The target is a STAS/SEC14 domain-containing protein from Pontibacter.

Target sequence: MMISRNNTSEVRFDPLHDRLQVHCSRSFDSAGFRSSLLEALTFAKAHYVKHWLLDLREIGELSEEDETWVYAQLFPEMMMTLGEENYLAVLIPEPCYQHLLKESGAEGLTSYNSFIIIHNFYEPEKAHAWLNRRSPHAA

Starting nanobody, numbered sequentially like the target: EVQLVESGGGLVQAGGSLGLSCSASGLIFSSYSMGWYRQAPGKQREFVARINSHGIIRYADTVKGRFTISRDNAKNTVYLQMNSLKPEDTAVYYCSSISEKSPQYWGQGTLVTVSS

In silico complex, binder last:
Amino acid sequence: MMISRNNTSEVRFDPLHDRLQVHCSRSFDSAGFRSSLLEALTFAKAHYVKHWLLDLREIGELSEEDETWVYAQLFPEMMMTLGEENYLAVLIPEPCYQHLLKESGAEGLTSYNSFIIIHNFYEPEKAHAWLNRRSPHAA
Amino acid sequence: EVQLVESGGGLVQAGGSLGLSCSASGLIFSSYSMGWYRQAPGKQREFVARINSHGIIRYADTVKGRFTISRDNAKNTVYLQMNSLKPEDTAVYYCSSISEKSPQYWGQGTLVTVSS
Repeated sequence: MMISRNNTSEVRFDPLHDRLQVHCSRSFDSAGFRSSLLEALTFAKAHYVKHWLLDLREIGELSEEDETWVYAQLFPEMMMTLGEENYLAVLIPEPCYQHLLKESGAEGLTSYNSFIIIHNFYEPEKAHAWLNRRSPHAA
Repeated sequence: EVQLVESGGGLVQAGGSLGLSCSASGLIFSSYSMGWYRQAPGKQREFVARINSHGIIRYADTVKGRFTISRDNAKNTVYLQMNSLKPEDTAVYYCSSISEKSPQYWGQGTLVTVSS
């Protein structure tokens, strides 16, 4: 289900896996990126969606300004409205992944607190599997 | 034409139980994620529960442990069993459907009133 699309980013809800998917394209611009994440958050608040797949493979790393905005503006709103156990799988280019691993070890691939749990991947199937392990048990 | 029709709303005492049903027509029910939302007067519509086509279930924290969502694909019906009802559960309850390929559909709603 398409939620939002602009020149920079596409936001979809996957009802089969109960997750938001954000894909950032090479024609990246910061305003478009931030607008897309706010629209995704609006949907997540309305529909109680706590699993996210953020695909950054076409852009590499976020700028320091955009990363700061995510941590200072987006994440606090997620925590306040959705509470604990929000899971973000982040797809990054393999060179970015290897750099992060080299600089910070395996612990640098994750960011963990009880509210927002982030894990970096370069292989899409591993990101999908990681999110699937967090799905509620079917009754 | 897609139609979602809720039923089972009414007046119930606090601590009581009530079962809601939503019958769907005009869609391939087994391929849809089905959900319940509610809206109290003067408040925004809020999520209650969702069950997807593979049986994955999500509840709002405010109802977890008290409410149970289920579906019967043979009857094109989704259910919401509400136990241990509180006055705060008073709202119009809406059935909704989501798939990858189509817009979100909504029912007309059914009123649930929980008296103290």

All structures and changes in binding described here are computed predictions, not measurements.

Problem: In the nanobody, R50 forms a salt bridge with target D18 and hydrogen-bonds to target H47's backbone, while E100 pairs with target R12 and bonds to target M1's backbone. What does R50->I/E100->Y do?

Solution: It is expected to hurt badly, and no reliable complex emerges. Neither replacement is charged, so losing the salt bridges is a likely cause. The starting design remains the incumbent, the best so far.

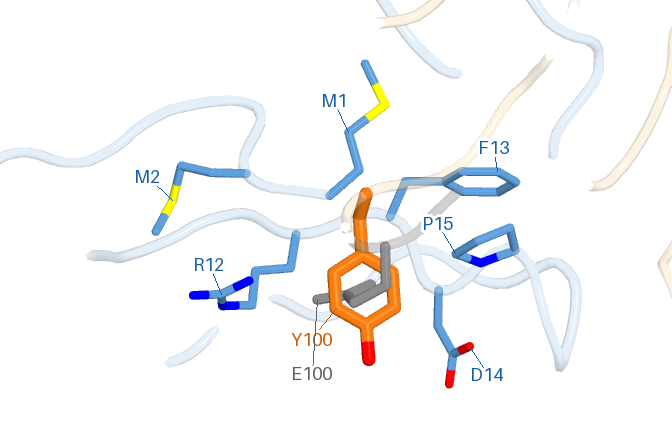
E100->Y overlaid on the earlier pose near target M1, R12 and D14, with the old side chain gray, the new one orange and target residues blue. The close-ups each come from a single predicted structure, whose polar contacts are dashed; the text counts only contacts that most of the models share.

Problem: In CDR2, S53 grazes target L16 and G55 grazes target A138. How does S53->M/G55->N fare?

Solution: This design is expected to help and becomes the incumbent. M53 packs against target P15 and L16, and N55 makes a backbone hydrogen bond with target A138. Binder R50 also reaches target Y48's backbone, and binder R58 shifts from Y48 to target H51. Covering a nonpolar patch and securing the loop may both contribute.

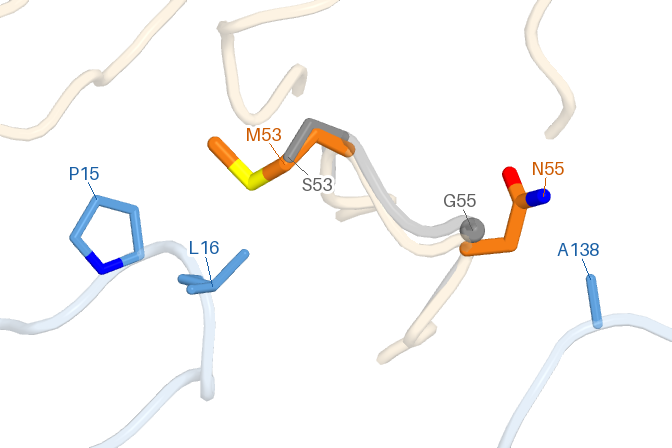
S53->M/G55->N beside target P15, L16 and A138.

Problem: S33 in CDR1 brushes target P15, while R58 forms a salt bridge with target D18 and bonds to target H51. What follows from S33->T/R58->K?

Solution: The pair is expected to hurt greatly, leaving no credible pose. Lysine keeps the charge but may miss arginine's hydrogen-bond geometry, or threonine may crowd position 33.

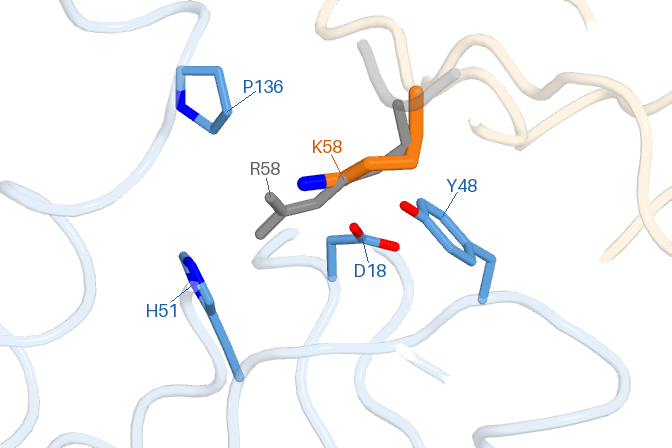
R58->K near target D18, Y48 and H51.

Problem: S33 lies lightly against target P15, and N55 bonds to target A138 through its backbone. What about S33->G/N55->K?

Solution: Binding is expected to suffer severely, and the binder's placement becomes uncertain. Glycine may loosen CDR1, or lysine may disfavor the CDR2 turn.

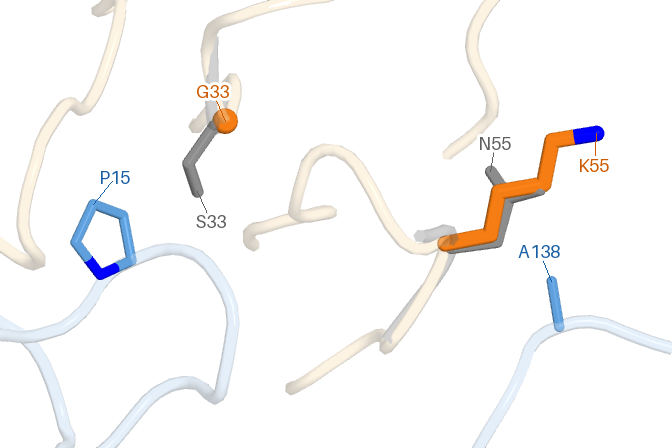
N55->K/S33->G overlaid on the earlier pose near target P15 and A138.

Problem: I56 rests on target S135 and H137, and S99 in CDR3 skims target M1 and P15. How does I56->V/S99->T compare?

Solution: It is expected to hurt. T99 stays peripheral, V56 only grazes the target, and binder N55 and I57 lose their backbone bonds to target A138 and P136. Valine may be too short to seat the loop against the target's tail.

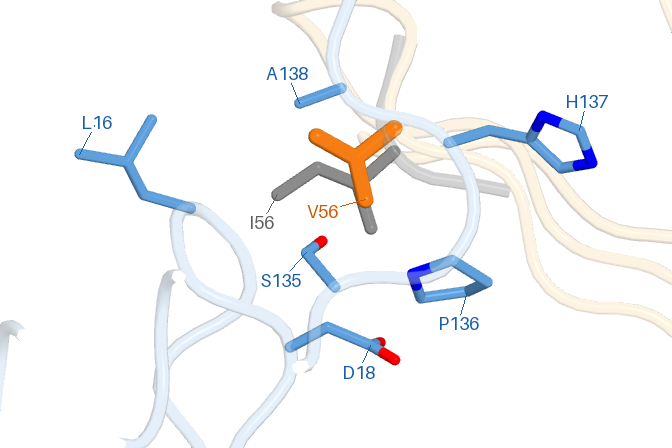
I56->V near target S135, H137 and A138.

Problem: I56 contacts target S135 and H137, and R58 engages target D18 and H51. What comes of I56->L/R58->H?

Solution: This design is expected to hurt considerably. H58 hydrogen-bonds to target D18 without a salt bridge, L56 makes only glancing contact, and the same backbone bonds to the tail disappear. The shorter, mostly neutral histidine is probably a poor substitute for arginine.

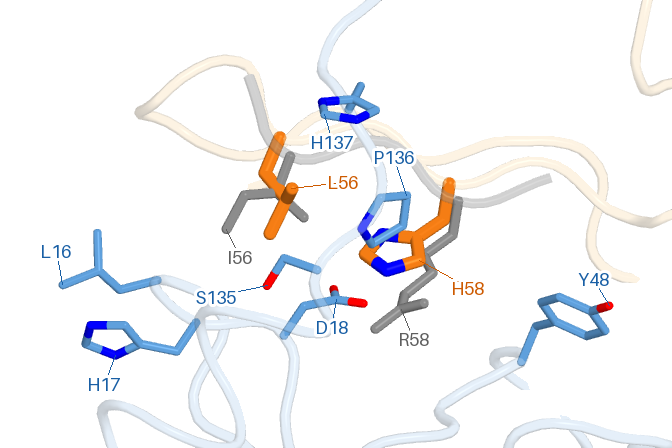
R58->H/I56->L near target D18, S135 and P136.

Problem: I56 sits on the target's tail, and E100 binds target M1 and R12, though close to the like-charged target D14. What does I56->G/E100->V do?

Solution: It is expected to hurt a great deal, with no dependable binding mode. Glycine gives up side-chain packing, and valine removes the attraction to R12 along with any repulsion from D14.

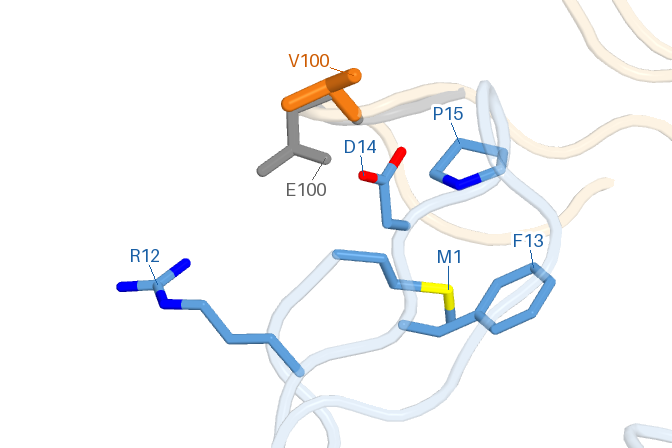
E100->V near target M1, R12 and D14.

Problem: R50 links target D18 to the backbone of target H47 and Y48, and I56 contacts target S135 and H137. How does R50->T/I56->L fare?

Solution: Expect it to hurt heavily, as no convincing complex is predicted. Threonine probably lacks the reach and charge to replace arginine.

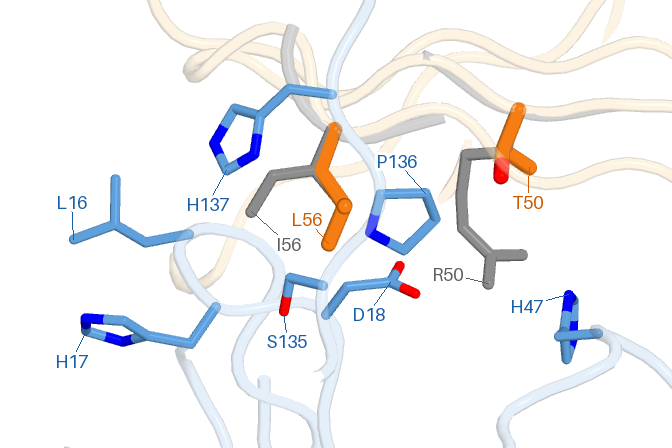
R50->T/I56->L overlaid on the earlier pose near target D18, H47 and H137.

Problem: Y59 just reaches target Y48, and S99 skims target M1 and P15. What follows from Y59->F/S99->N?

Solution: It is expected to make little difference, so the incumbent stays. Both new side chains remain at the margin, which may explain the tolerance.

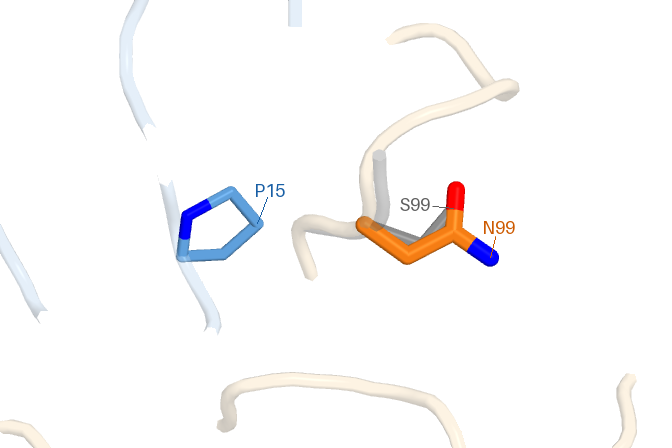
S99->N beside target P15.

Problem: I56 contacts target S135 and H137, while I57 rests on target A138 and shares a backbone bond with target P136. What about I56->L/I57->L?

Solution: The pair is expected to help and becomes the incumbent. Both leucines keep the old contacts, with L56 adding target D18 and L57 adding target H137. Binder R58 returns from target H51 to Y48. Moving the side-chain branch outward may improve the fit. L56 also appeared in losing designs, but those replaced binder R50 or R58.

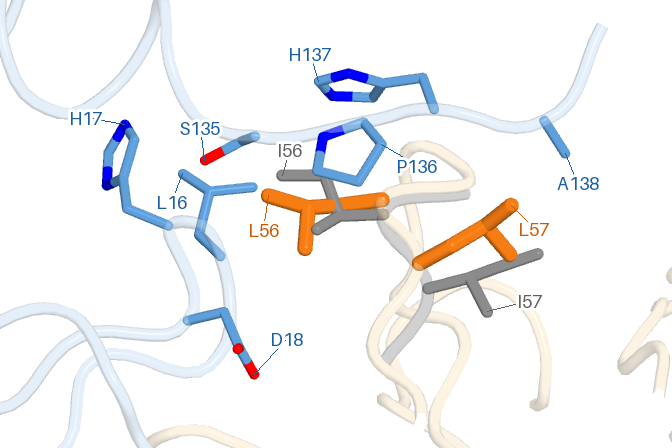
I56->L/I57->L near target D18, P136, H137 and A138.

Problem: L56 packs against target D18, S135 and H137, and R58 pairs with D18 and leans on target Y48. What does L56->E/R58->S do?

Solution: It is expected to hurt sharply, and the pose becomes unreliable. Removing a positive charge and adding a negative one beside D18 probably turns attraction into repulsion.

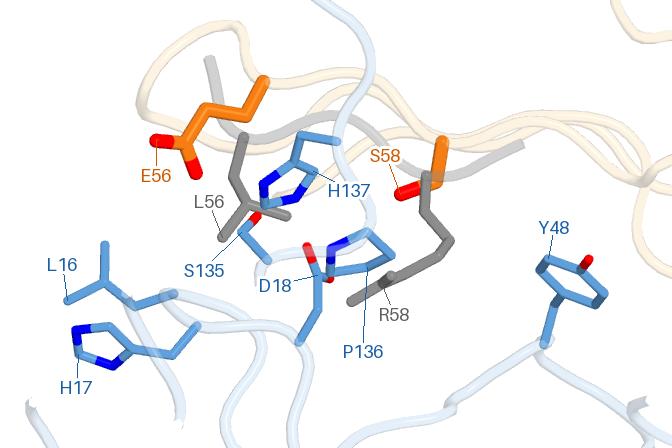
L56->E/R58->S near target D18, Y48 and H137.

Problem: L57 bonds to target P136's backbone and covers target H137 and A138, while S99 skims target M1 and P15. How does L57->M/S99->T compare?

Solution: This design is expected to hurt. M57 retains only the A138 contact, binder N55 loses its backbone bond, and binder L56 slips off target S135. Flexible methionine may support the loop less well. T99 still makes little contact, but it features in both milder losses and cannot be cleared.

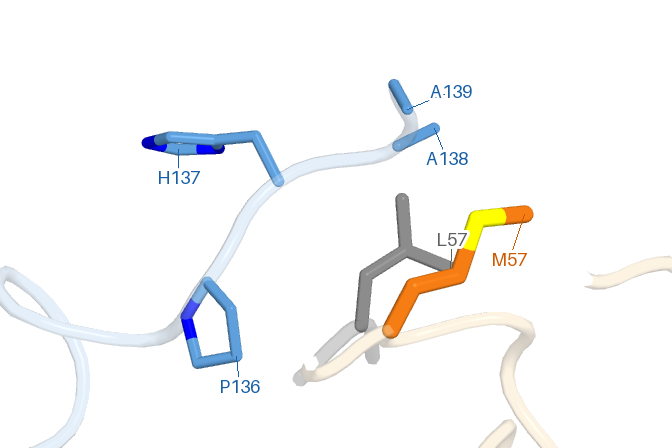
L57->M near target P136, H137 and A138.

Problem: R50 holds target D18, H47 and Y48, and N52 hydrogen-bonds to the backbone of target P15 and L16. What comes of R50->F/N52->T?

Solution: Binding is expected to suffer greatly, with no trustworthy pose. Phenylalanine cannot supply arginine's polar bonds, and threonine may fall short of the target backbone.

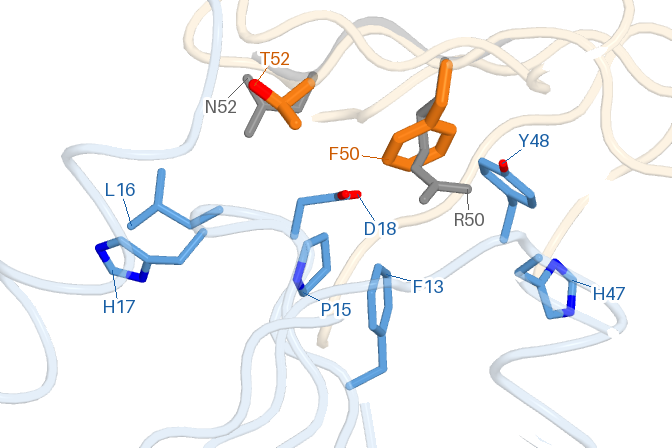
R50->F/N52->T overlaid on the earlier pose near target P15, L16, D18 and H47.

Problem: R58 contacts target D18 and Y48, and Q104 in CDR3 brushes target H47. How does R58->Y/Q104->Y fare?

Solution: It is expected to hurt badly, and the binder finds no clear placement. Losing the salt bridge to D18 is the likelier cause, though added bulk at 104 could matter.

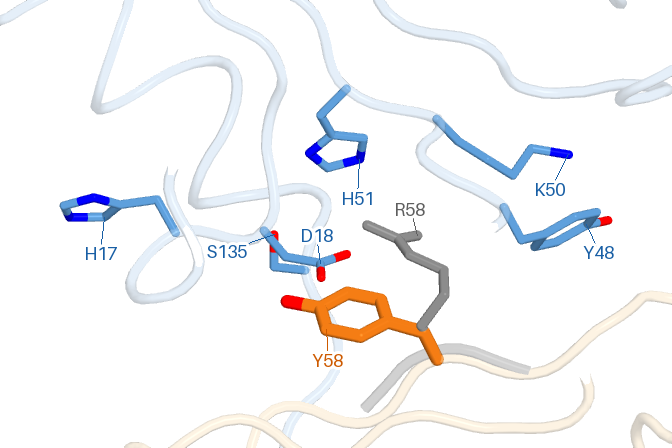
R58->Y overlaid on the earlier pose near target D18, Y48 and H51.

Problem: N52 bonds to the backbone of target P15 and L16, and E100 to target M1 and R12. What follows from N52->Q/E100->Y?

Solution: These mutations are expected to hurt severely, yielding no reliable complex. Glutamine's extra carbon may misplace the amide, while tyrosine forfeits the charge pairing with R12.

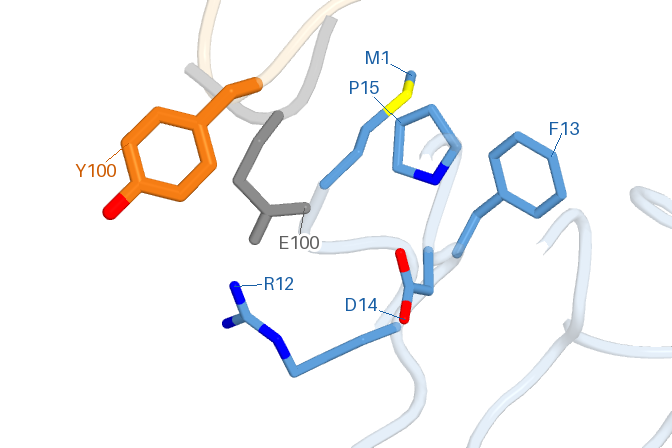
E100->Y overlaid on the earlier pose near target M1, R12 and D14.

Problem: N52 engages the backbone of target P15 and L16, and N55 that of target A138. What about N52->L/N55->L?

Solution: Expect this to hurt substantially, with the binding mode left uncertain. Leucine resembles asparagine in size, but its side chain cannot hydrogen-bond at 52 and may suit the turn at 55 poorly.

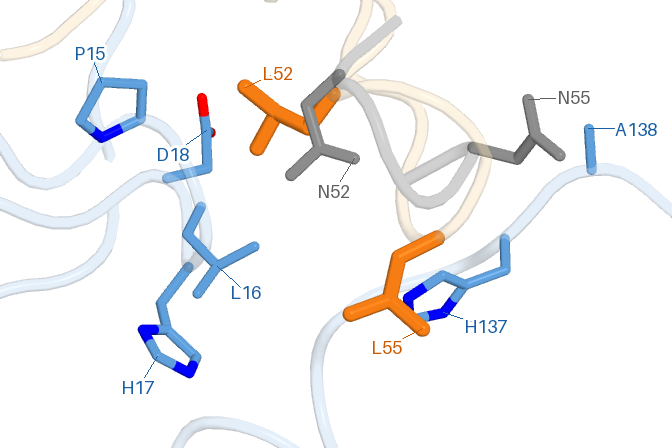
N55->L/N52->L overlaid on the earlier pose near target P15, L16 and A138.

Problem: R50 binds target D18, H47 and Y48, and L56 packs against target D18, S135 and H137. What does R50->G/L56->H do?

Solution: It is expected to hurt greatly, and no credible pose results. Glycine removes all of arginine's side-chain bonds, probably the main damage, though histidine may also fit poorly.

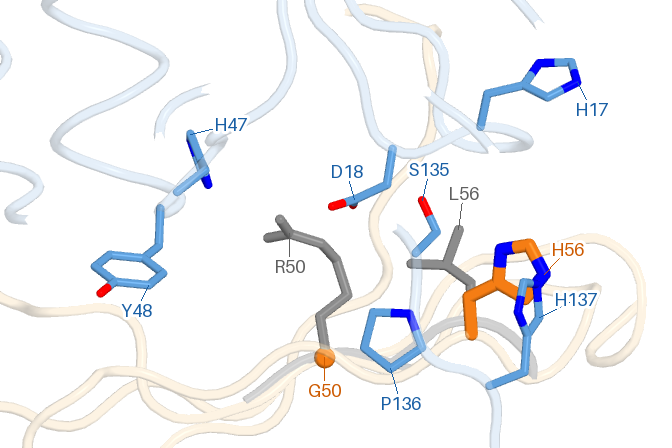
L56->H/R50->G overlaid on the earlier pose near target D18, H47 and H137.

The best design overall carries S53->M/G55->N/I56->L/I57->L. It is predicted to bind far better than the start, with moderate confidence in the modelled interface.

Final sequence: EVQLVESGGGLVQAGGSLGLSCSASGLIFSSYSMGWYRQAPGKQREFVARINMHNLLRYADTVKGRFTISRDNAKNTVYLQMNSLKPEDTAVYYCSSISEKSPQYWGQGTLVTVSS

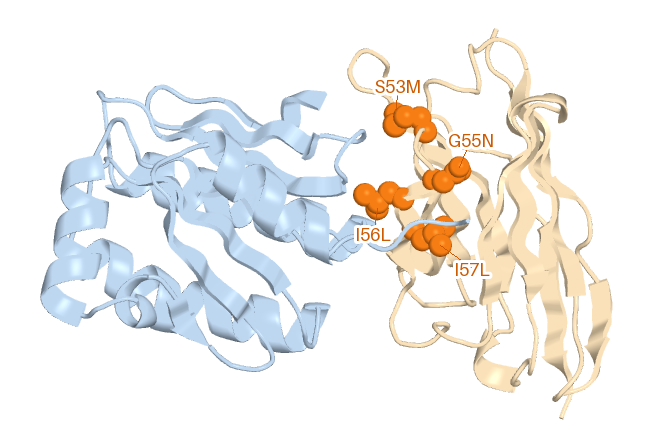
The whole final complex, with the target pale blue, the binder pale orange and the side chains that differ from the start as orange spheres.

The predictions favor a binder that keeps its polar anchors: R50 and R58 at target D18, N52 at the backbone of target P15 and L16, and E100 at target R12. Around these they favor nonpolar packing, with M53 on target P15 and L16, and L56 and L57 along the target's tail, where binder N55 and L57 make backbone bonds. Binder Y37, F47 and D61 meet target H47 and Y48, and binder H54 and I98 meet the target's F13 to L16 stretch, but these go untested.

The predictions disfavor replacing any anchor, even with a similar residue, shrinking position 56, or adding negative charge beside target D18. Designs altering binder S33 or carrying T99 also fare worse. Because every mutation comes with a partner, these preferences are inferences about each position.